A single leucine, ringed by binder side chains, stood out in the site on the Ig-like V-type domain of human cell adhesion molecule CEACAM5. Its partner was a 74-residue helical minibinder. Every verdict on binding here came from a prediction, and the structures too were computed rather than measured.

Target: KLTIESTPFNVAEGKEVLLLVHNLPQHLFGYSWYKGERVDGNRQIIGYVIGTQQATPGPAYSGREIIYPNASLLIQNIIQNDTGFYTLHVIKSDLVNEEATGQFRVYPEL

Starting binder: MEEPLEEFVKTPENRRIFRRRLEAFIRIIKELREEDPNSNMYKWYRNMLEDMWNENPDPFVQELLEELEKKYLQ

That leucine, target L95, met binder F18, R21, L22 and F25 from helix 2 and M52 from helix 3. Helix 3 also lay across the target's strands, while the binder's N-terminal loop reached target P25 to H27. Each design was made from, and compared with, the best sequence so far, called the parent sequence. Substitutions were carried forward only when the design improved on it.

## Design 1: N40Y and D51Y

In helix 3, binder N40 rested on target T56, P57 and G58, hydrogen bonding to the P57 backbone, while D51 touched target V49, G51 and T52. For N40Y with D51Y, the model expected binding to fall slightly. Y40 reached target P59 but lost the hydrogen bond, and Y51 added target F29. The extra aromatic surface apparently brought no net benefit.

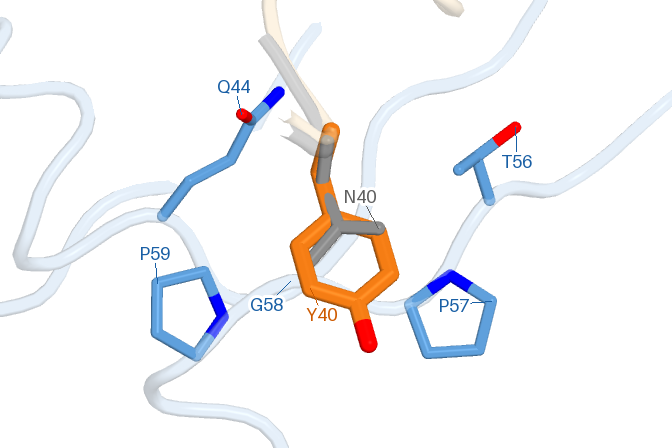
N40Y beside target T56, P57, G58 and P59, with the old side chain gray, the new one orange and target residues blue. Only one of the repeated predictions is pictured each time, with dashes for its possible hydrogen bonds; the text goes by what most predictions agree on, which may be fewer bonds.

## Design 2: W44E and D51Y

D51Y was paired with a substitution at binder W44, in helix 3, which lay against target Y31, S32, G47, Y48, H89 and I91 and hydrogen bonded to the Y31 and Y48 backbones. After both substitutions, the binder showed a large loss in predicted affinity. E44 bonded to target S32 and Q44 but kept none of the packing, and Y51 touched target F29 and G51. Replacing a large ring with a carboxylate, which is costly to bury, was the likelier cause.

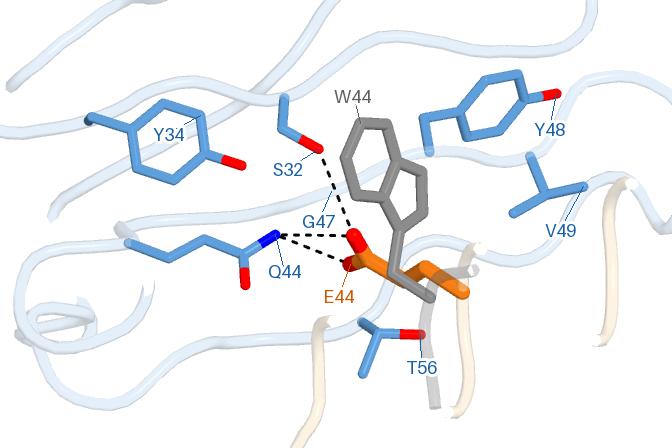
W44E among target S32, Q44, G47 and Y48.

## Design 3: F18R

Binder F18, in helix 2, leaned on target D94 and L95. What F18R produced in the prediction was much weaker binding. The binder could no longer be placed reliably, so its new contacts were unknown. Presumably target L95 needed a hydrophobic neighbour, and any attraction between arginine and target D94 could not compensate.

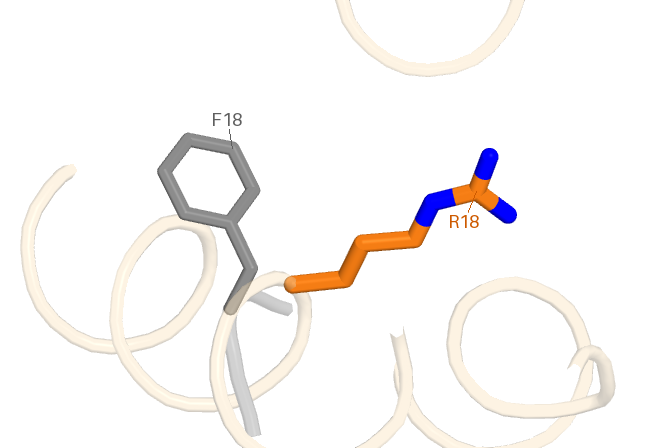
F18R, with the old binder laid onto the new pose and no target residue close enough to draw.

## Design 4: N40Q

N40Q lengthened the binder amide that bonded to the backbone of target P57. There was reason to expect binding neither stronger nor weaker than before. Q40 still lay along target T56, P57 and G58 without that bond, suggesting that it had been worth little.

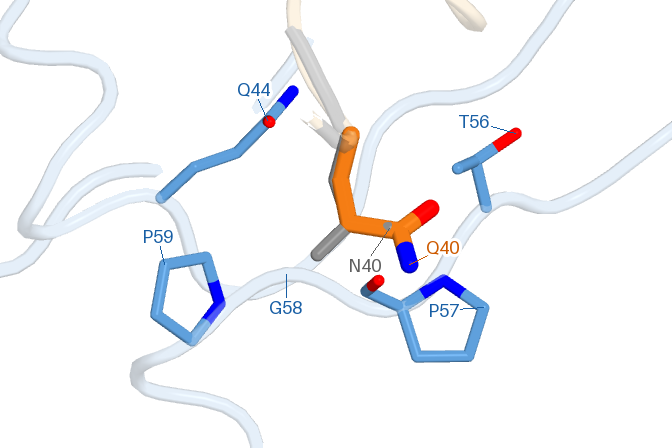
N40Q next to target T56, P57 and G58.

## Design 5: N40S

N40S shortened the same binder side chain, which lay against target T56 to G58, to a small hydroxyl-bearing one. The model expected binding to rise sharply, and this became the parent sequence. S40 left those residues and hydrogen bonded to target Q44, already a partner of the binder's M41 backbone. Serine probably reinforced that anchor with a geometry the longer residues did not offer. Farther along, binder D51 gained target F29.

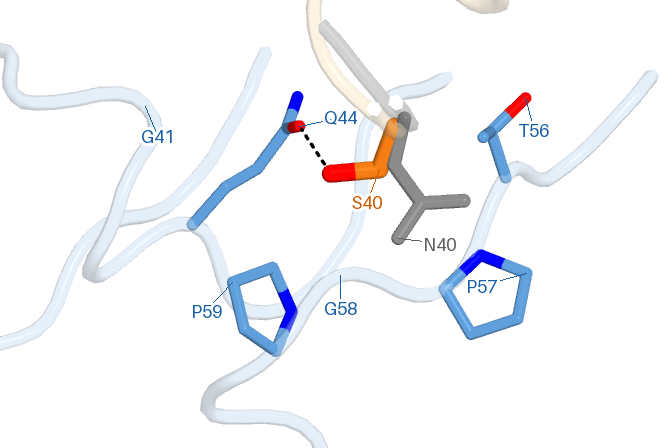
N40S with target G41, Q44, T56 and P57.

## Design 6: W44F

W44F shrank the binder ring seated between target Y31, Y48 and I91 and removed its hydrogen bond donor. Afterwards the binder showed a loss in predicted affinity. F44 kept most of the packing and added target V49, but lost target H89 and the backbone hydrogen bonds. Aromatic packing alone seemed insufficient here.

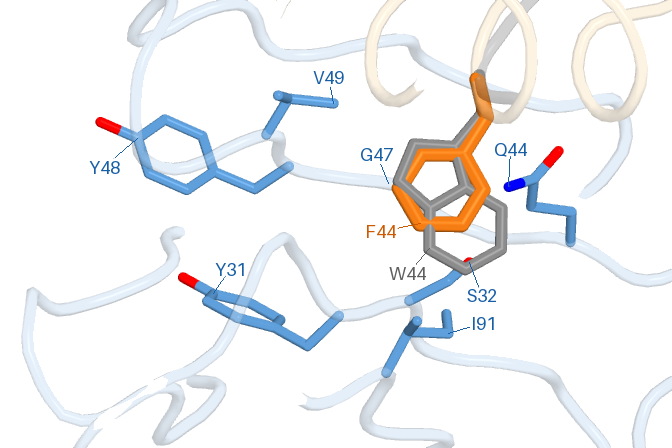
W44F among target Y31, S32, Y48, V49 and I91.

## Design 7: N47R, M48L and D51Y

Along helix 3, N47 touched target Q54 and bonded to T56, M48 met target F29, V49 and I91, and D51 met target F29, V49, G51 and T52. What the three substitutions produced was essentially unaltered predicted binding. R47 added a bond to the target's A55 backbone, L48 lost target I91, and Y51 kept the same partners. Gains and losses may have cancelled, or each may have mattered little.

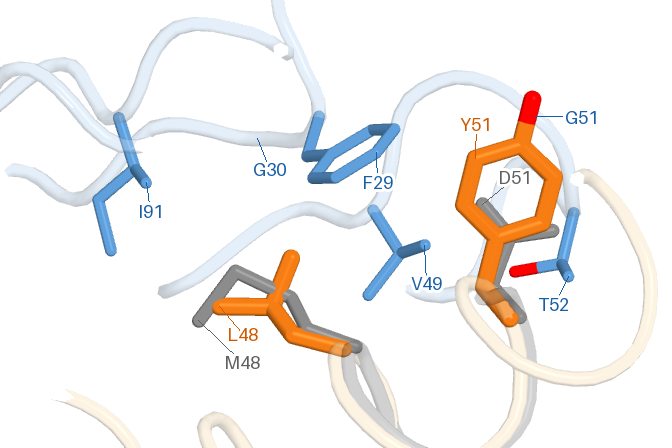
D51Y and M48L against target F29, V49, G51, T52 and I91.

## Design 8: F8H and N47H

Histidines replaced binder F8, which touched target D94 from helix 1, and N47, beside target Q54 and T56. There was reason to expect little change in binding. H8 stayed on target D94, and H47 bonded to target Q54 instead of T56. Both spots probably suited a polar ring because their partners were polar.

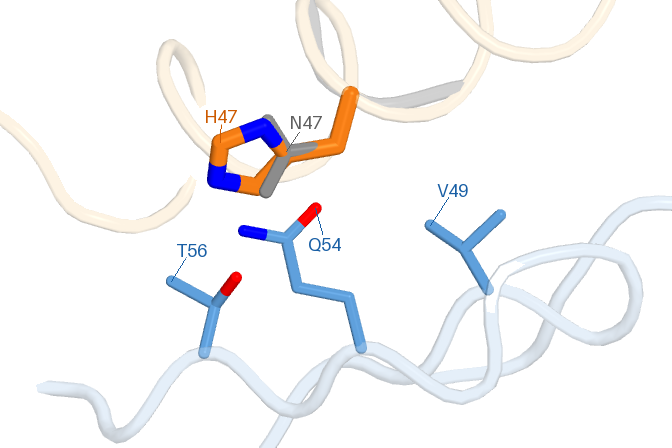
N47H near target V49, Q54 and T56.

## Design 9: E2D, W44Y and M52I

Binder E2 held the target's P25 to H27 loop and formed a salt bridge with target K92, W44 sat by target Y31 and Y48, and M52 spanned target F29 and L95. For the three substitutions together, the model expected binding to fall steeply. No trustworthy arrangement of the complex emerged, so contacts could not explain the result. A β-branched isoleucine might have lacked methionine's reach, but this design did not isolate it.

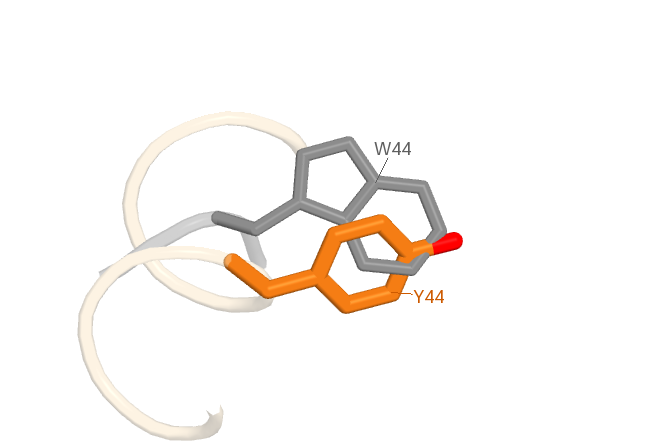
W44Y, with the old binder superimposed on the new pose and no target residue near enough to show.

## Design 10: E3M and D51S

Binder E3, in the N-terminal loop, only grazed target H27 and S93, while D51 rested on target F29, V49, G51 and T52. After E3M and D51S, predicted affinity was on a par with the parent sequence. M3 brushed target H27, and S51 kept only faint contact with the aspartate's partners. That packing had apparently contributed little.

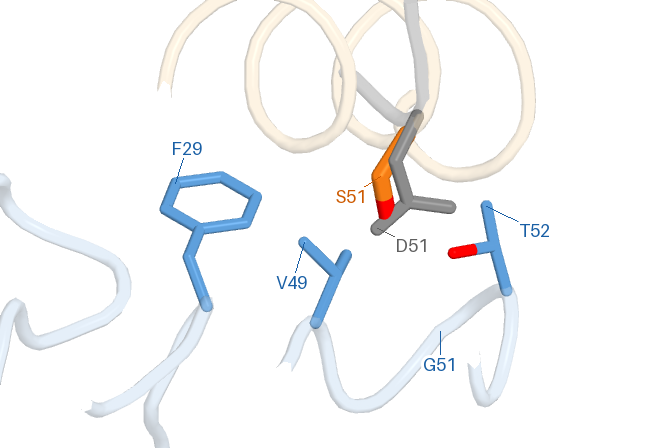
D51S facing target F29, V49, G51 and T52.

## Design 11: M48L and E55N

Binder M48 lay on target F29, V49 and I91, and E55, later in helix 3, just reached target G51. What M48L and E55N produced was slightly tighter modelled binding, and both entered the parent sequence. L48 kept target F29 and V49 but not I91, while N55 remained peripheral. Leucine's lower flexibility or the removal of a charge may have helped, though the contacts did not settle it.

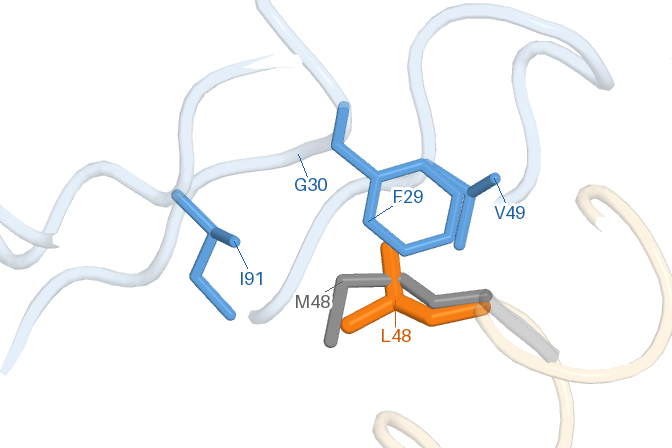
M48L beside target F29, G30, V49 and I91.

## Design 12: N47Y and L48V

Binder N47 contacted target Q54 and T56, and L48 covered target F29 and V49. There was reason to expect that N47Y with L48V left binding about as strong. Y47 lay on target Q54 without the T56 bond, and V48 reached only target F29. The patch seemed to tolerate a smaller hydrophobic residue, at least alongside this tyrosine.

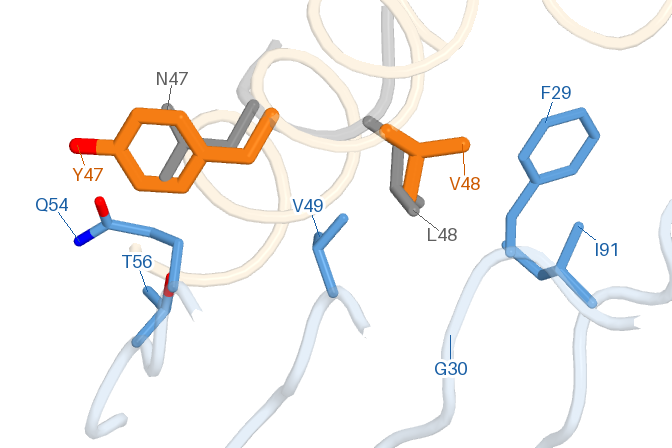
L48V and N47Y with target F29, V49, Q54 and T56.

## Design 13: M1D, E2D and L48I

Binder M1 had no consistent partner, E2 engaged target P25 to H27 and K92, and L48 touched target F29 and V49. For these three substitutions, the model expected binding to rise slightly, and all passed into the parent sequence. D1 skimmed target K92 and D94, D2 kept the bonds to the target's Q26 and H27 backbones but lost the salt bridge, and I48 retained leucine's partners. Nothing in those contacts clearly explained the gain, and no single substitution could be credited.

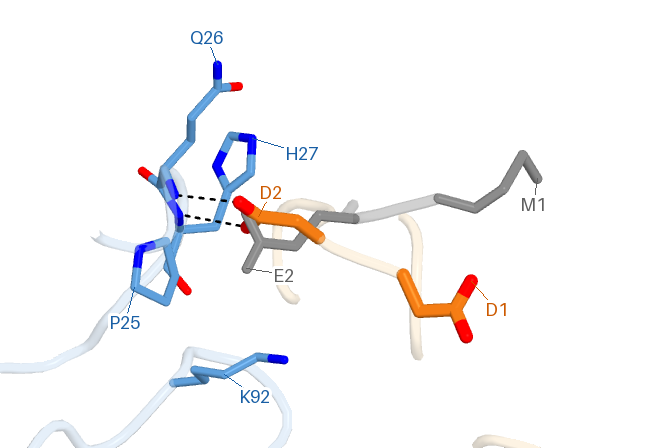
E2D and M1D near target P25, Q26, H27 and K92.

## Design 14: E3T

E3T removed a binder charge at the fringe of target H27 and S93. Afterwards the binder showed parity in predicted affinity with the parent sequence. T3 made the same glancing contacts, as would suit a position facing mostly solvent.

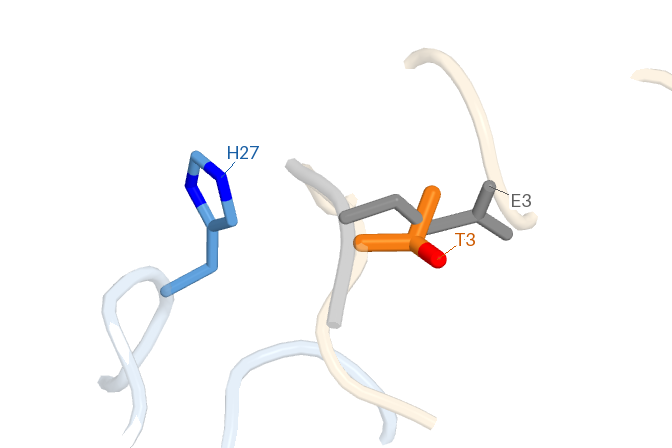
E3T beside target H27.

## Design 15: N47L and I48L

Leucines replaced binder N47, next to target Q54 and T56, and I48, on target F29 and V49. What the pair produced was much the same computed binding. L47 kept target Q54 but could not bond to T56, and L48 covered the same patch. The bond looked dispensable, and the two isomers at position 48 roughly interchangeable.

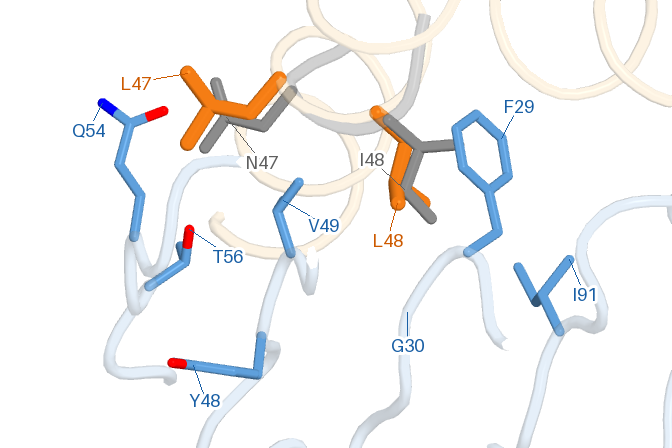
I48L and N47L against target F29, V49, Q54 and T56.

## Design 16: P4S

Binder P4 rested on target H27 from the N-terminal loop. There was reason to expect that P4S made binding neither stronger nor weaker. S4 kept that contact, so proline's rigid ring was probably unnecessary.

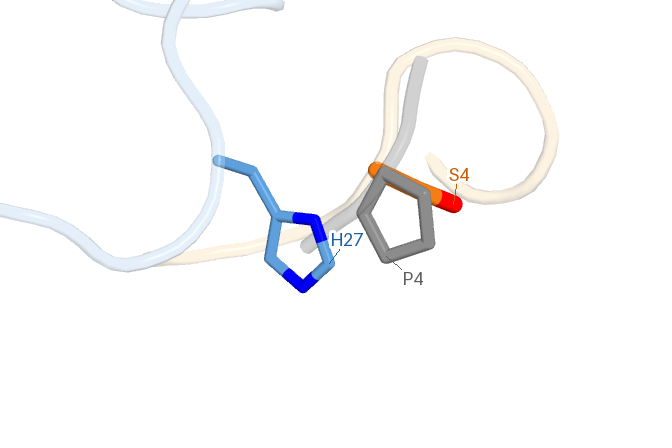
P4S next to target H27.

## Design 17: W44Y

In this parent sequence, binder W44 touched target Y31, S32, G47, Y48, H89 and I91 and bonded to the Y48 backbone. For W44Y alone, the model expected binding to hold. Y44 traded target H89 for V49, as phenylalanine had, but also hydrogen bonded to the target's Y31 backbone. Its hydroxyl plausibly supplied what phenylalanine lacked. Since E2D had also been accommodated, suspicion for design 9 shifted toward M52I or the combination.

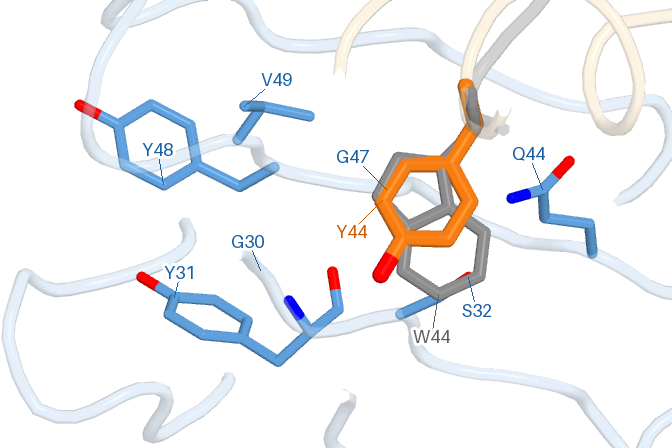
W44Y among target Y31, S32, G47, Y48 and V49.

## Design 18: E3K and P4S

Binder E3 lay at the edge of target H27 and S93, and P4 touched target H27. After E3K and P4S, predicted affinity stayed level with the parent sequence. K3 remained marginal and S4 kept its contact. Tolerance of a reversed charge suggested that electrostatics mattered little at position 3.

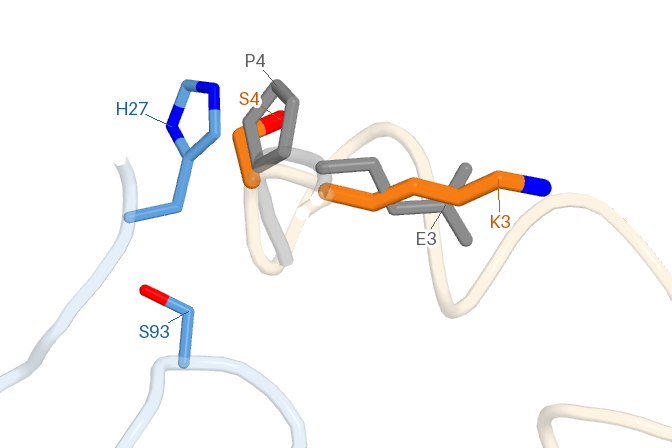
P4S and E3K near target H27 and S93.

## What the predictions favored

The best sequence was design 13, carrying M1D, E2D, N40S, M48I and E55N. It was predicted to bind far better than the start, with a confidently modelled interface.

Final binder: DDEPLEEFVKTPENRRIFRRRLEAFIRIIKELREEDPNSSMYKWYRNILEDMWNNNPDPFVQELLEELEKKYLQ

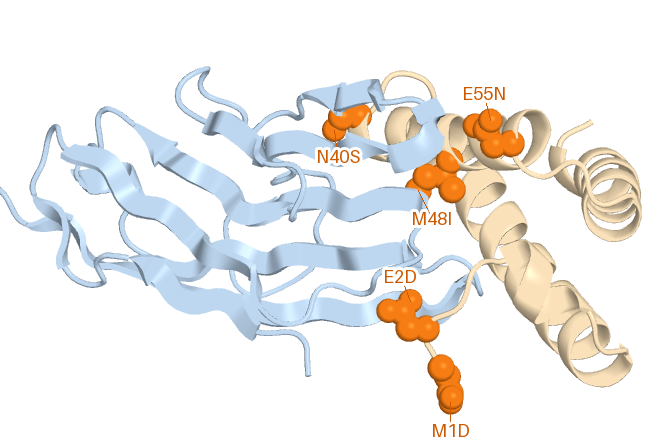
The whole final complex, with the target pale blue, the binder pale orange and side chains that differ from the start as orange spheres.

The predictions favored a binder that covered target L95 with hydrophobic side chains and laid helix 3 across the neighbouring strands. Binder F18, L22, F25 and M52 supplied the cover, with R21 salt bridged to target D94, although only F18 among these was tested alone. On helix 3, they favored a small serine at position 40, bonding to target Q44, and an aromatic hydrogen bond donor, tryptophan or tyrosine, at 44. Position 48 suited an aliphatic residue such as leucine or isoleucine against target F29 and V49.

Binder positions 3, 4, 8, 47 and 51 appeared permissive. The things to avoid were arginine at 18, a ring without a donor at 44 and, on the evidence of combined substitutions, a carboxylate at 44 and possibly isoleucine at 52.